User: The target is a type II toxin-antitoxin system RelE/ParE family toxin from Prevotellaceae.

Target sequence: MELRWLPFASEQLRADMQYVVDNFGEITAKKSLRRILDKVNELRKNPDIGIWDKKFSSDGIKVRHLNIGPNMVFYLIDRYEVVVIAVMHCKQSSYVINRAIRYALKNFFES

Starting minibinder: DISHYDFFQELIDVIFDDFDDDDDDDDDGSGSKSSIPSLLSKLSREFDKLINANPSNASRAKRIFRRLLNGDYDSSLDVLFDVMEFFQFLYDN

All structures and mutation effects here are computed predictions rather than measurements.

What does the binder mutation Q88A do?

Model: Gln88, in the binder's helix 4, rests against target Pro7. The variant is predicted to bind better and becomes the parent sequence. Ala88 still meets Pro7, and binder Phe16 gains contact with target Leu37. A small, helix-friendly side chain may let the two surfaces settle together more easily.

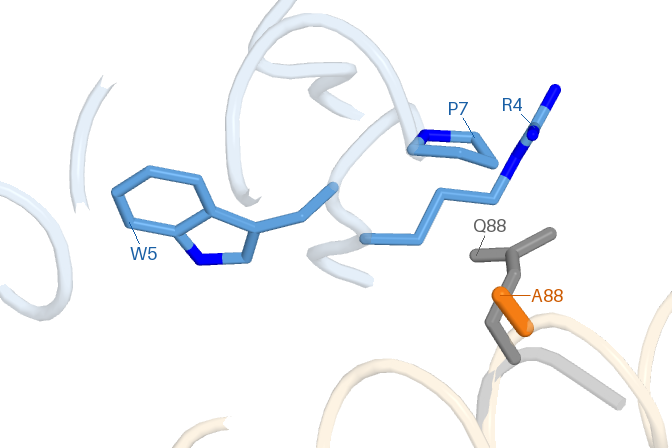
Q88A is shown with the old side chain in gray, the new one in orange, and target Arg4, Trp5 and Pro7 in blue. These views use one predicted model apiece and draw its polar contacts as dashes; the text follows the consensus of the predictions, so the two can differ.

User: What about D23E?

Model: Asp23 lies in a binder loop with no consistent target contact. Predicted affinity is essentially unchanged, so the parent sequence stays. Glu23 finds no lasting partner either, as seems reasonable for a change that preserves charge away from the interface.

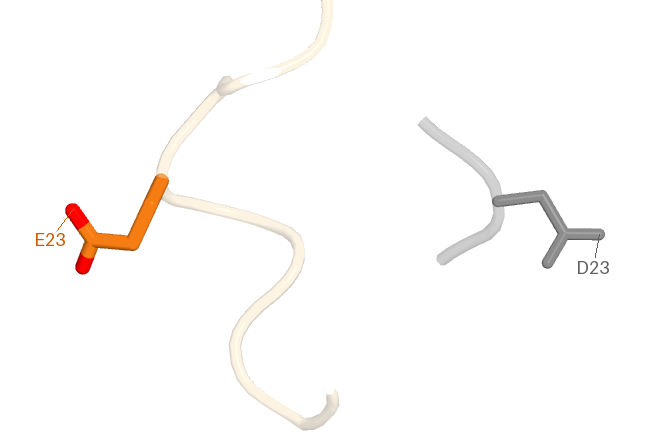
D23E is shown with the old binder overlaid on the new pose and no target residue close enough to draw.

User: How does F81Y fare?

Model: Phe81, in helix 4, nestles among target Leu13, Arg14, Met17 and Leu33. Predicted affinity falls sharply, and Phe81 stays. The variant has no reliable modelled placement on the target, so its contacts are unknown. Tyrosine's hydroxyl is probably costly to bury in a largely nonpolar pocket that already fits phenylalanine.

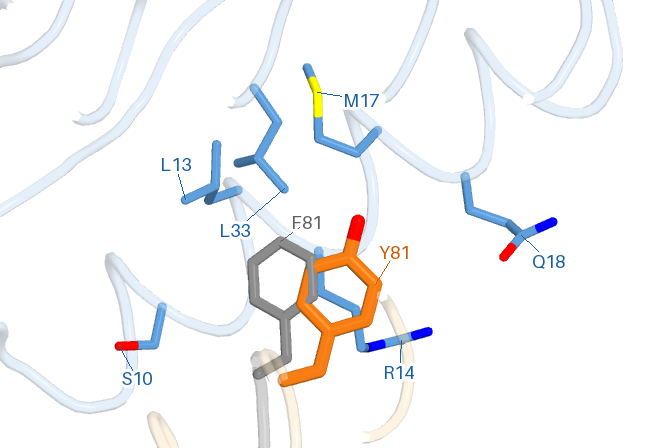
F81Y is shown among target Ser10, Leu13, Arg14, Met17, Gln18 and Leu33.

User: What happens with I15W and S75K together?

Model: Ile15, in helix 1, grazes target Lys30, while the binder's loop residue Ser75 hydrogen-bonds to target Glu26. The pair is expected to hurt and is dropped. Trp15 has no stable target contact, and Lys75 trades the Glu26 bond for a backbone hydrogen bond with Lys30. Binder Tyr5 and Asp6 gain interactions, but binder Ile12 loses target Arg34, and binder Phe16 loses target Leu37. The losses may outweigh the gains, though neither mutation can be blamed alone.

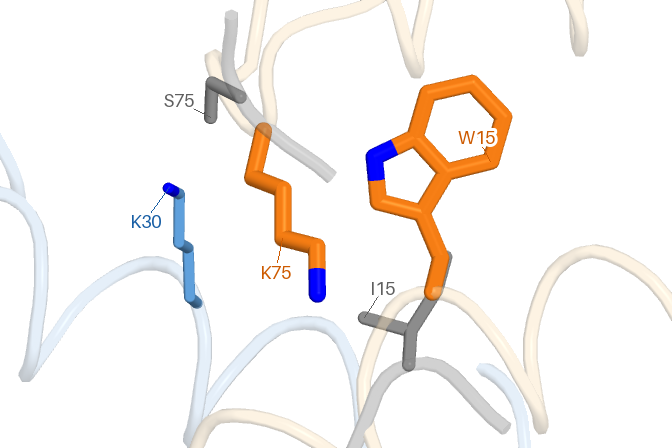
I15W and S75K are shown with target Lys30, the old binder overlaid on the new pose.

User: And Q9F?

Model: Gln9, in helix 1, makes only marginal contact with target Asn41. This variant is predicted to bind worse, so Gln9 remains. Phe9 reaches target Leu37, but the binder shifts. Its Tyr5 gains target Leu3, while its Ile12 and Leu77 lose target Arg34 and Lys30, respectively. Making room for the ring seems to disturb packing elsewhere.

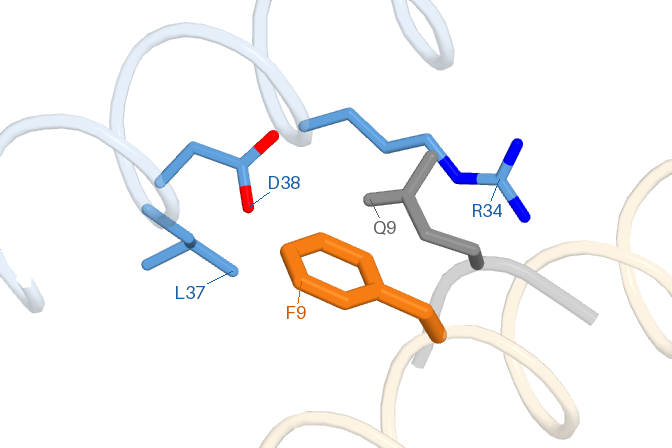
Q9F is shown near target Arg34, Leu37 and Asp38, the old binder overlaid on the new pose.

User: What if R67Q is combined with F81Y?

Model: Arg67, in helix 3, sits near the similarly charged target Arg14, which also lines the pocket around binder Phe81. The calculation strongly disfavors the combination, and neither mutation is kept. No dependable binding arrangement emerges. Since F81Y alone does similar damage, any relief of charge repulsion apparently cannot make up for the tyrosine. The effect of R67Q by itself is unknown.

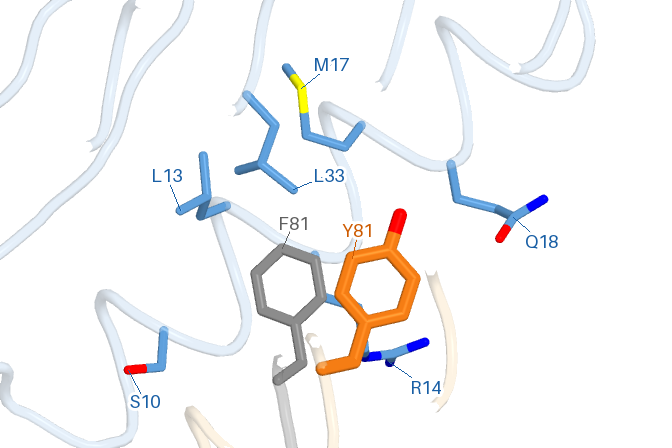
This variant's F81Y mutation is shown with target Ser10, Leu13, Arg14, Met17, Gln18 and Leu33.

User: How about F19T with L77M?

Model: Phe19, in helix 1, brushes target Lys30, and Leu77, in helix 4, lies against the same lysine. Predicted affinity is far lower, so the parent sequence stands. The variant cannot be placed on the target with any certainty. Losing an aromatic ring and swapping a branched side chain for a flexible one might loosen the packing of both helices, but the two effects cannot be separated.

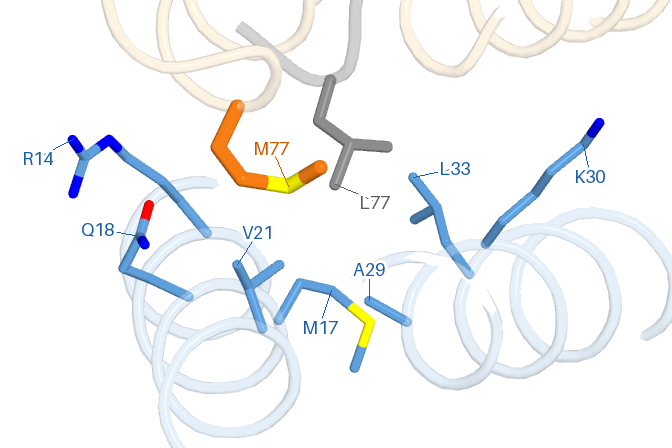
L77M is shown with target Arg14, Met17, Gln18, Val21, Ala29, Lys30 and Leu33.

User: What does Y91I do?

Model: Tyr91, at the end of helix 4, lies along target Arg4 and hydrogen-bonds to it. The mutation is expected to hurt badly and is discarded. The modelled complex is too uncertain to assign new contacts. Isoleucine has neither a flat ring nor a hydroxyl, which suggests that tyrosine's particular shape and polarity suit the arginine.

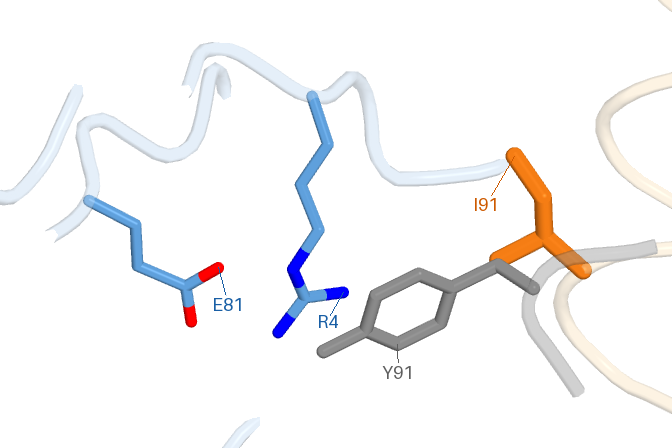
Y91I is shown beside target Arg4 and Glu81.

User: What about Y5F?

Model: Tyr5, in helix 1, hydrogen-bonds to target Asn41 and leans on target Arg44 in the parent sequence. Predicted affinity rises, and Y5F is carried forward. Phe5 sits against both residues, so the hydroxyl appears dispensable. Elsewhere, binder Glu85 gains a salt bridge to target Arg14, and binder Phe89 meets target Pro7. Binder Tyr91 exchanges its packing against target Arg4 for a backbone hydrogen bond, and binder Phe16 loses target Leu37. The benefit may come partly from this wider readjustment.

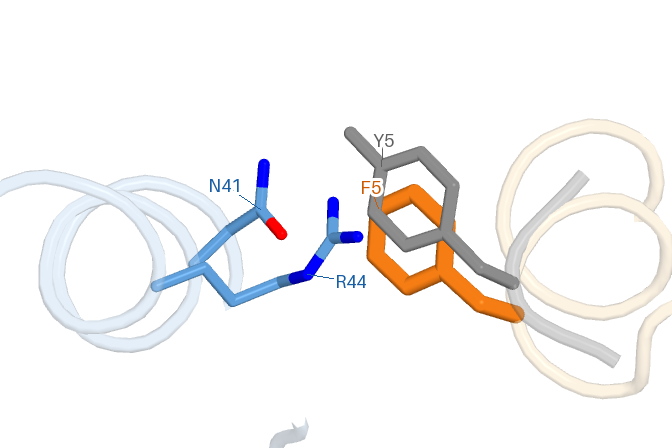
Y5F is shown beside target Asn41 and Arg44.

User: How does D92N compare?

Model: Asp92, in the loop after helix 4, touches target Pro7. The variant is disfavored by the calculation, so Asp92 stays. Asn92 keeps that contact and adds a hydrogen bond to target Arg4, but binder Tyr91 loses its backbone bond to Arg4, and binder Ser75 its bond to target Glu26. The new bond probably does not repay those losses, and removing a negative charge near an arginine may also cost something.

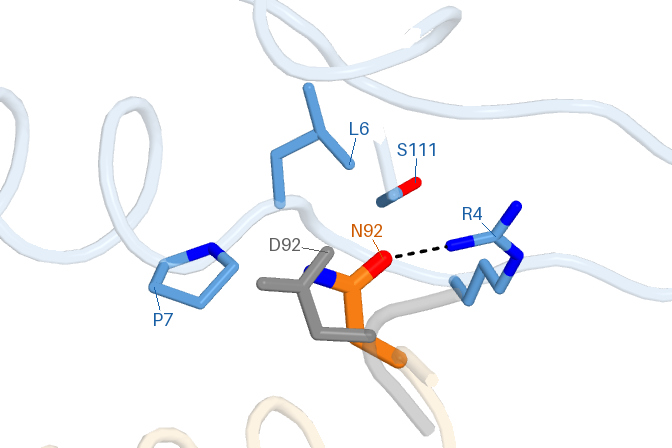
D92N is shown with target Arg4, Leu6, Pro7 and Ser111.

User: And L39A?

Model: Leu39, in helix 2, has no persistent contact with the target. The variant is predicted to bind much worse and is not kept. Ala39 is also off the interface, and the only other change is that binder Arg67 no longer sits near target Arg14. The contacts do not explain the result. Leucine may support the binder's own fold.

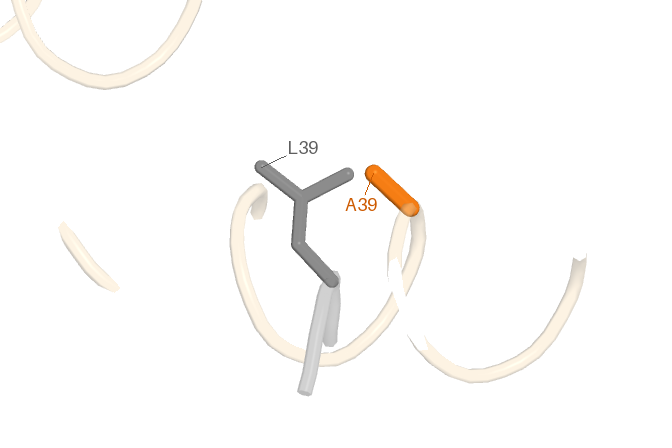
L39A is shown with no target residue close enough to draw.

User: What happens with F81I?

Model: Binder Phe81 still occupies the pocket formed by target Leu13, Arg14, Met17 and Leu33. Predicted affinity falls steeply, leaving the parent sequence unchanged. There is no trustworthy model of this complex. Isoleucine is nonpolar but shorter and branched near the backbone, so hydrophobicity alone seems insufficient. Together with F81Y, this points to a pocket that prefers an unmodified phenyl ring.

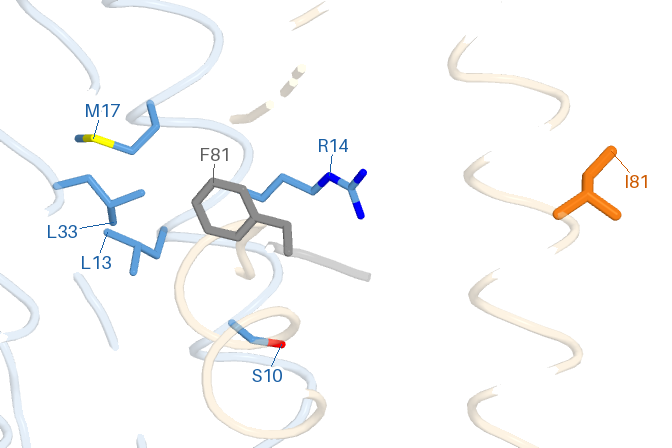
F81I is overlaid on the earlier design's pose, with target Ser10, Leu13, Arg14, Met17 and Leu33.

User: How does F16Y fare?

Model: Phe16, in helix 1, fits against target Lys30, Leu33 and Arg34. Predicted affinity is lower, and Phe16 is retained. Of those partners, Tyr16 keeps only Arg34. Lysine and arginine have long nonpolar stems beneath their charged tips, and the patch they form with leucine probably accommodates a hydroxyl poorly.

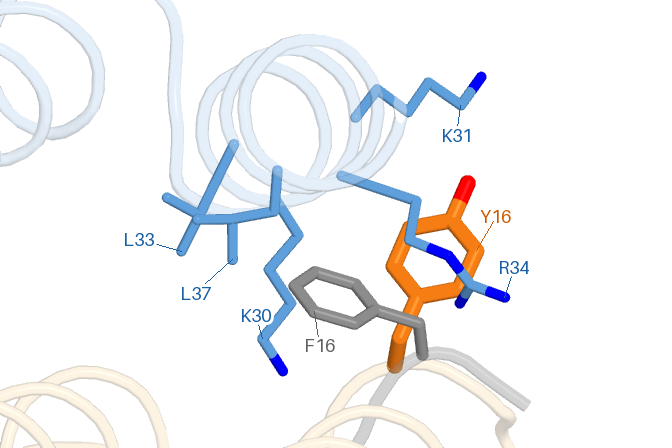
F16Y is shown with target Lys30, Lys31, Leu33, Arg34 and Leu37.

User: What about D22N with F89I?

Model: Asp22 is a binder loop residue without a regular target partner, and Phe89, in helix 4, touches target Pro7. The calculation favors this variant, and both mutations enter the parent sequence. Asn22 remains off the interface, and Ile89 still meets Pro7. Isoleucine might fit the proline more neatly, but the contacts offer no clear explanation, and neither mutation is tested alone.

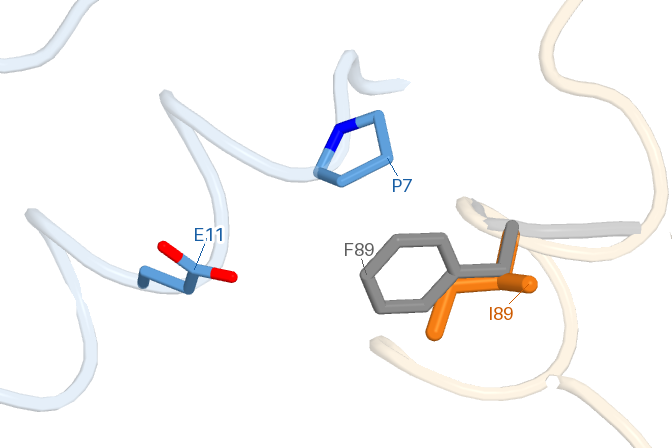
F89I is shown beside target Pro7 and Glu11.

User: What do D23E and E85Q do together?

Model: Binder Asp23 still has no lasting target contact. Glu85, in helix 4, forms a salt bridge with target Arg14 but also lies near the negative target Glu11. The pair is expected to help, and both are kept. Glu23 stays off the interface, while Gln85 touches target Pro7 and hydrogen-bonds to target Ser10 and Glu11. Binder Asn93 gains a hydrogen bond to target Arg4, and binder Ser76 loses one to target Lys30. Because D23E alone is neutral in an earlier parent sequence, E85Q is the likely cause, apparently by replacing repulsion with hydrogen bonds.

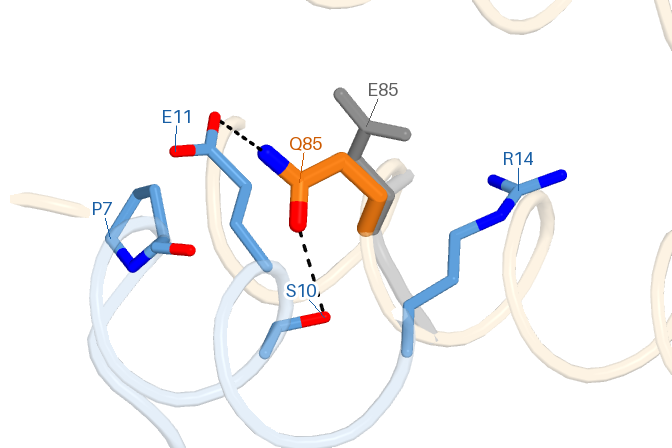
E85Q is shown with target Pro7, Ser10, Glu11 and Arg14.

User: And Y91W?

Model: Binder Tyr91 now makes a backbone hydrogen bond with target Arg4. The variant is predicted to bind far worse, so Tyr91 stays. Trp91 lies against target Arg4 and Trp5, and binder Phe5, Phe16 and Met84 gain contacts. However, binder Ile12, Phe19 and Gln85 lose their packing against target Leu37, Ile27 and Pro7, respectively. The larger ring may fit locally at the expense of the wider interface.

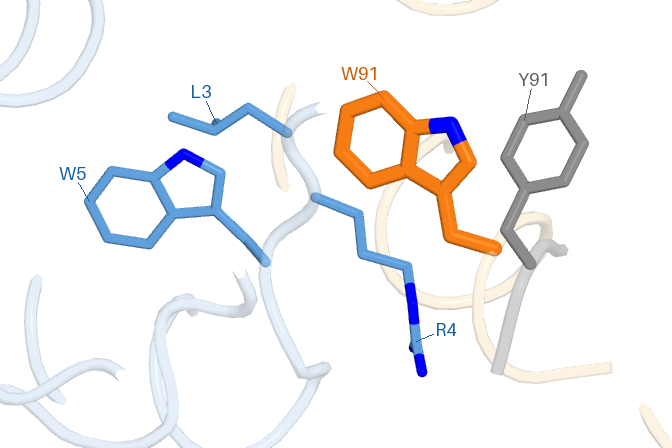
Y91W is shown beside target Leu3, Arg4 and Trp5.

User: Which design comes out best overall?

Model: The one carrying Y5F, D22N, D23E, E85Q, Q88A and F89I. Its predicted affinity is far higher than the starting design's, and its interface is modelled with confidence.

Final sequence: DISHFDFFQELIDVIFDDFDDNEDDDDDGSGSKSSIPSLLSKLSREFDKLINANPSNASRAKRIFRRLLNGDYDSSLDVLFDVMQFFAILYDN

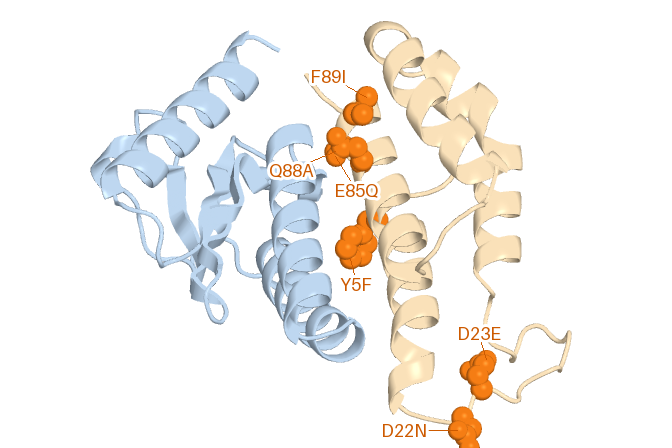
The final complex is shown with the target in pale blue, the binder in pale orange, and side chains that differ from the start as orange spheres.

User: What does this target want from a binder?

Model: The predictions favor a closely fitted nonpolar face on binder helices 1 and 4. They prefer phenylalanine at position 81 for the target's Leu13, Arg14, Met17 and Leu33 pocket, at 16 against target Lys30, Leu33 and Arg34, and at 5 beside target Asn41 and Arg44. Around target Pro7, they favor a small Ala88 and a neutral, hydrogen-bonding Gln85, and they accept Ile89. Beside target Arg4, Tyr91 is preferred to both isoleucine and tryptophan. Binder Asp78 and Asp82 form modelled salt bridges with target Arg14, although no variant tests them.

The calculation disfavors hydroxyls on the rings at binder positions 16 and 81, isoleucine at 81, a bulky ring at 9 and asparagine at 92. It also supports keeping binder Ile15, Phe19, Ser75 and Leu77, though only through paired mutations, and keeping Leu39, which appears to matter from outside the interface.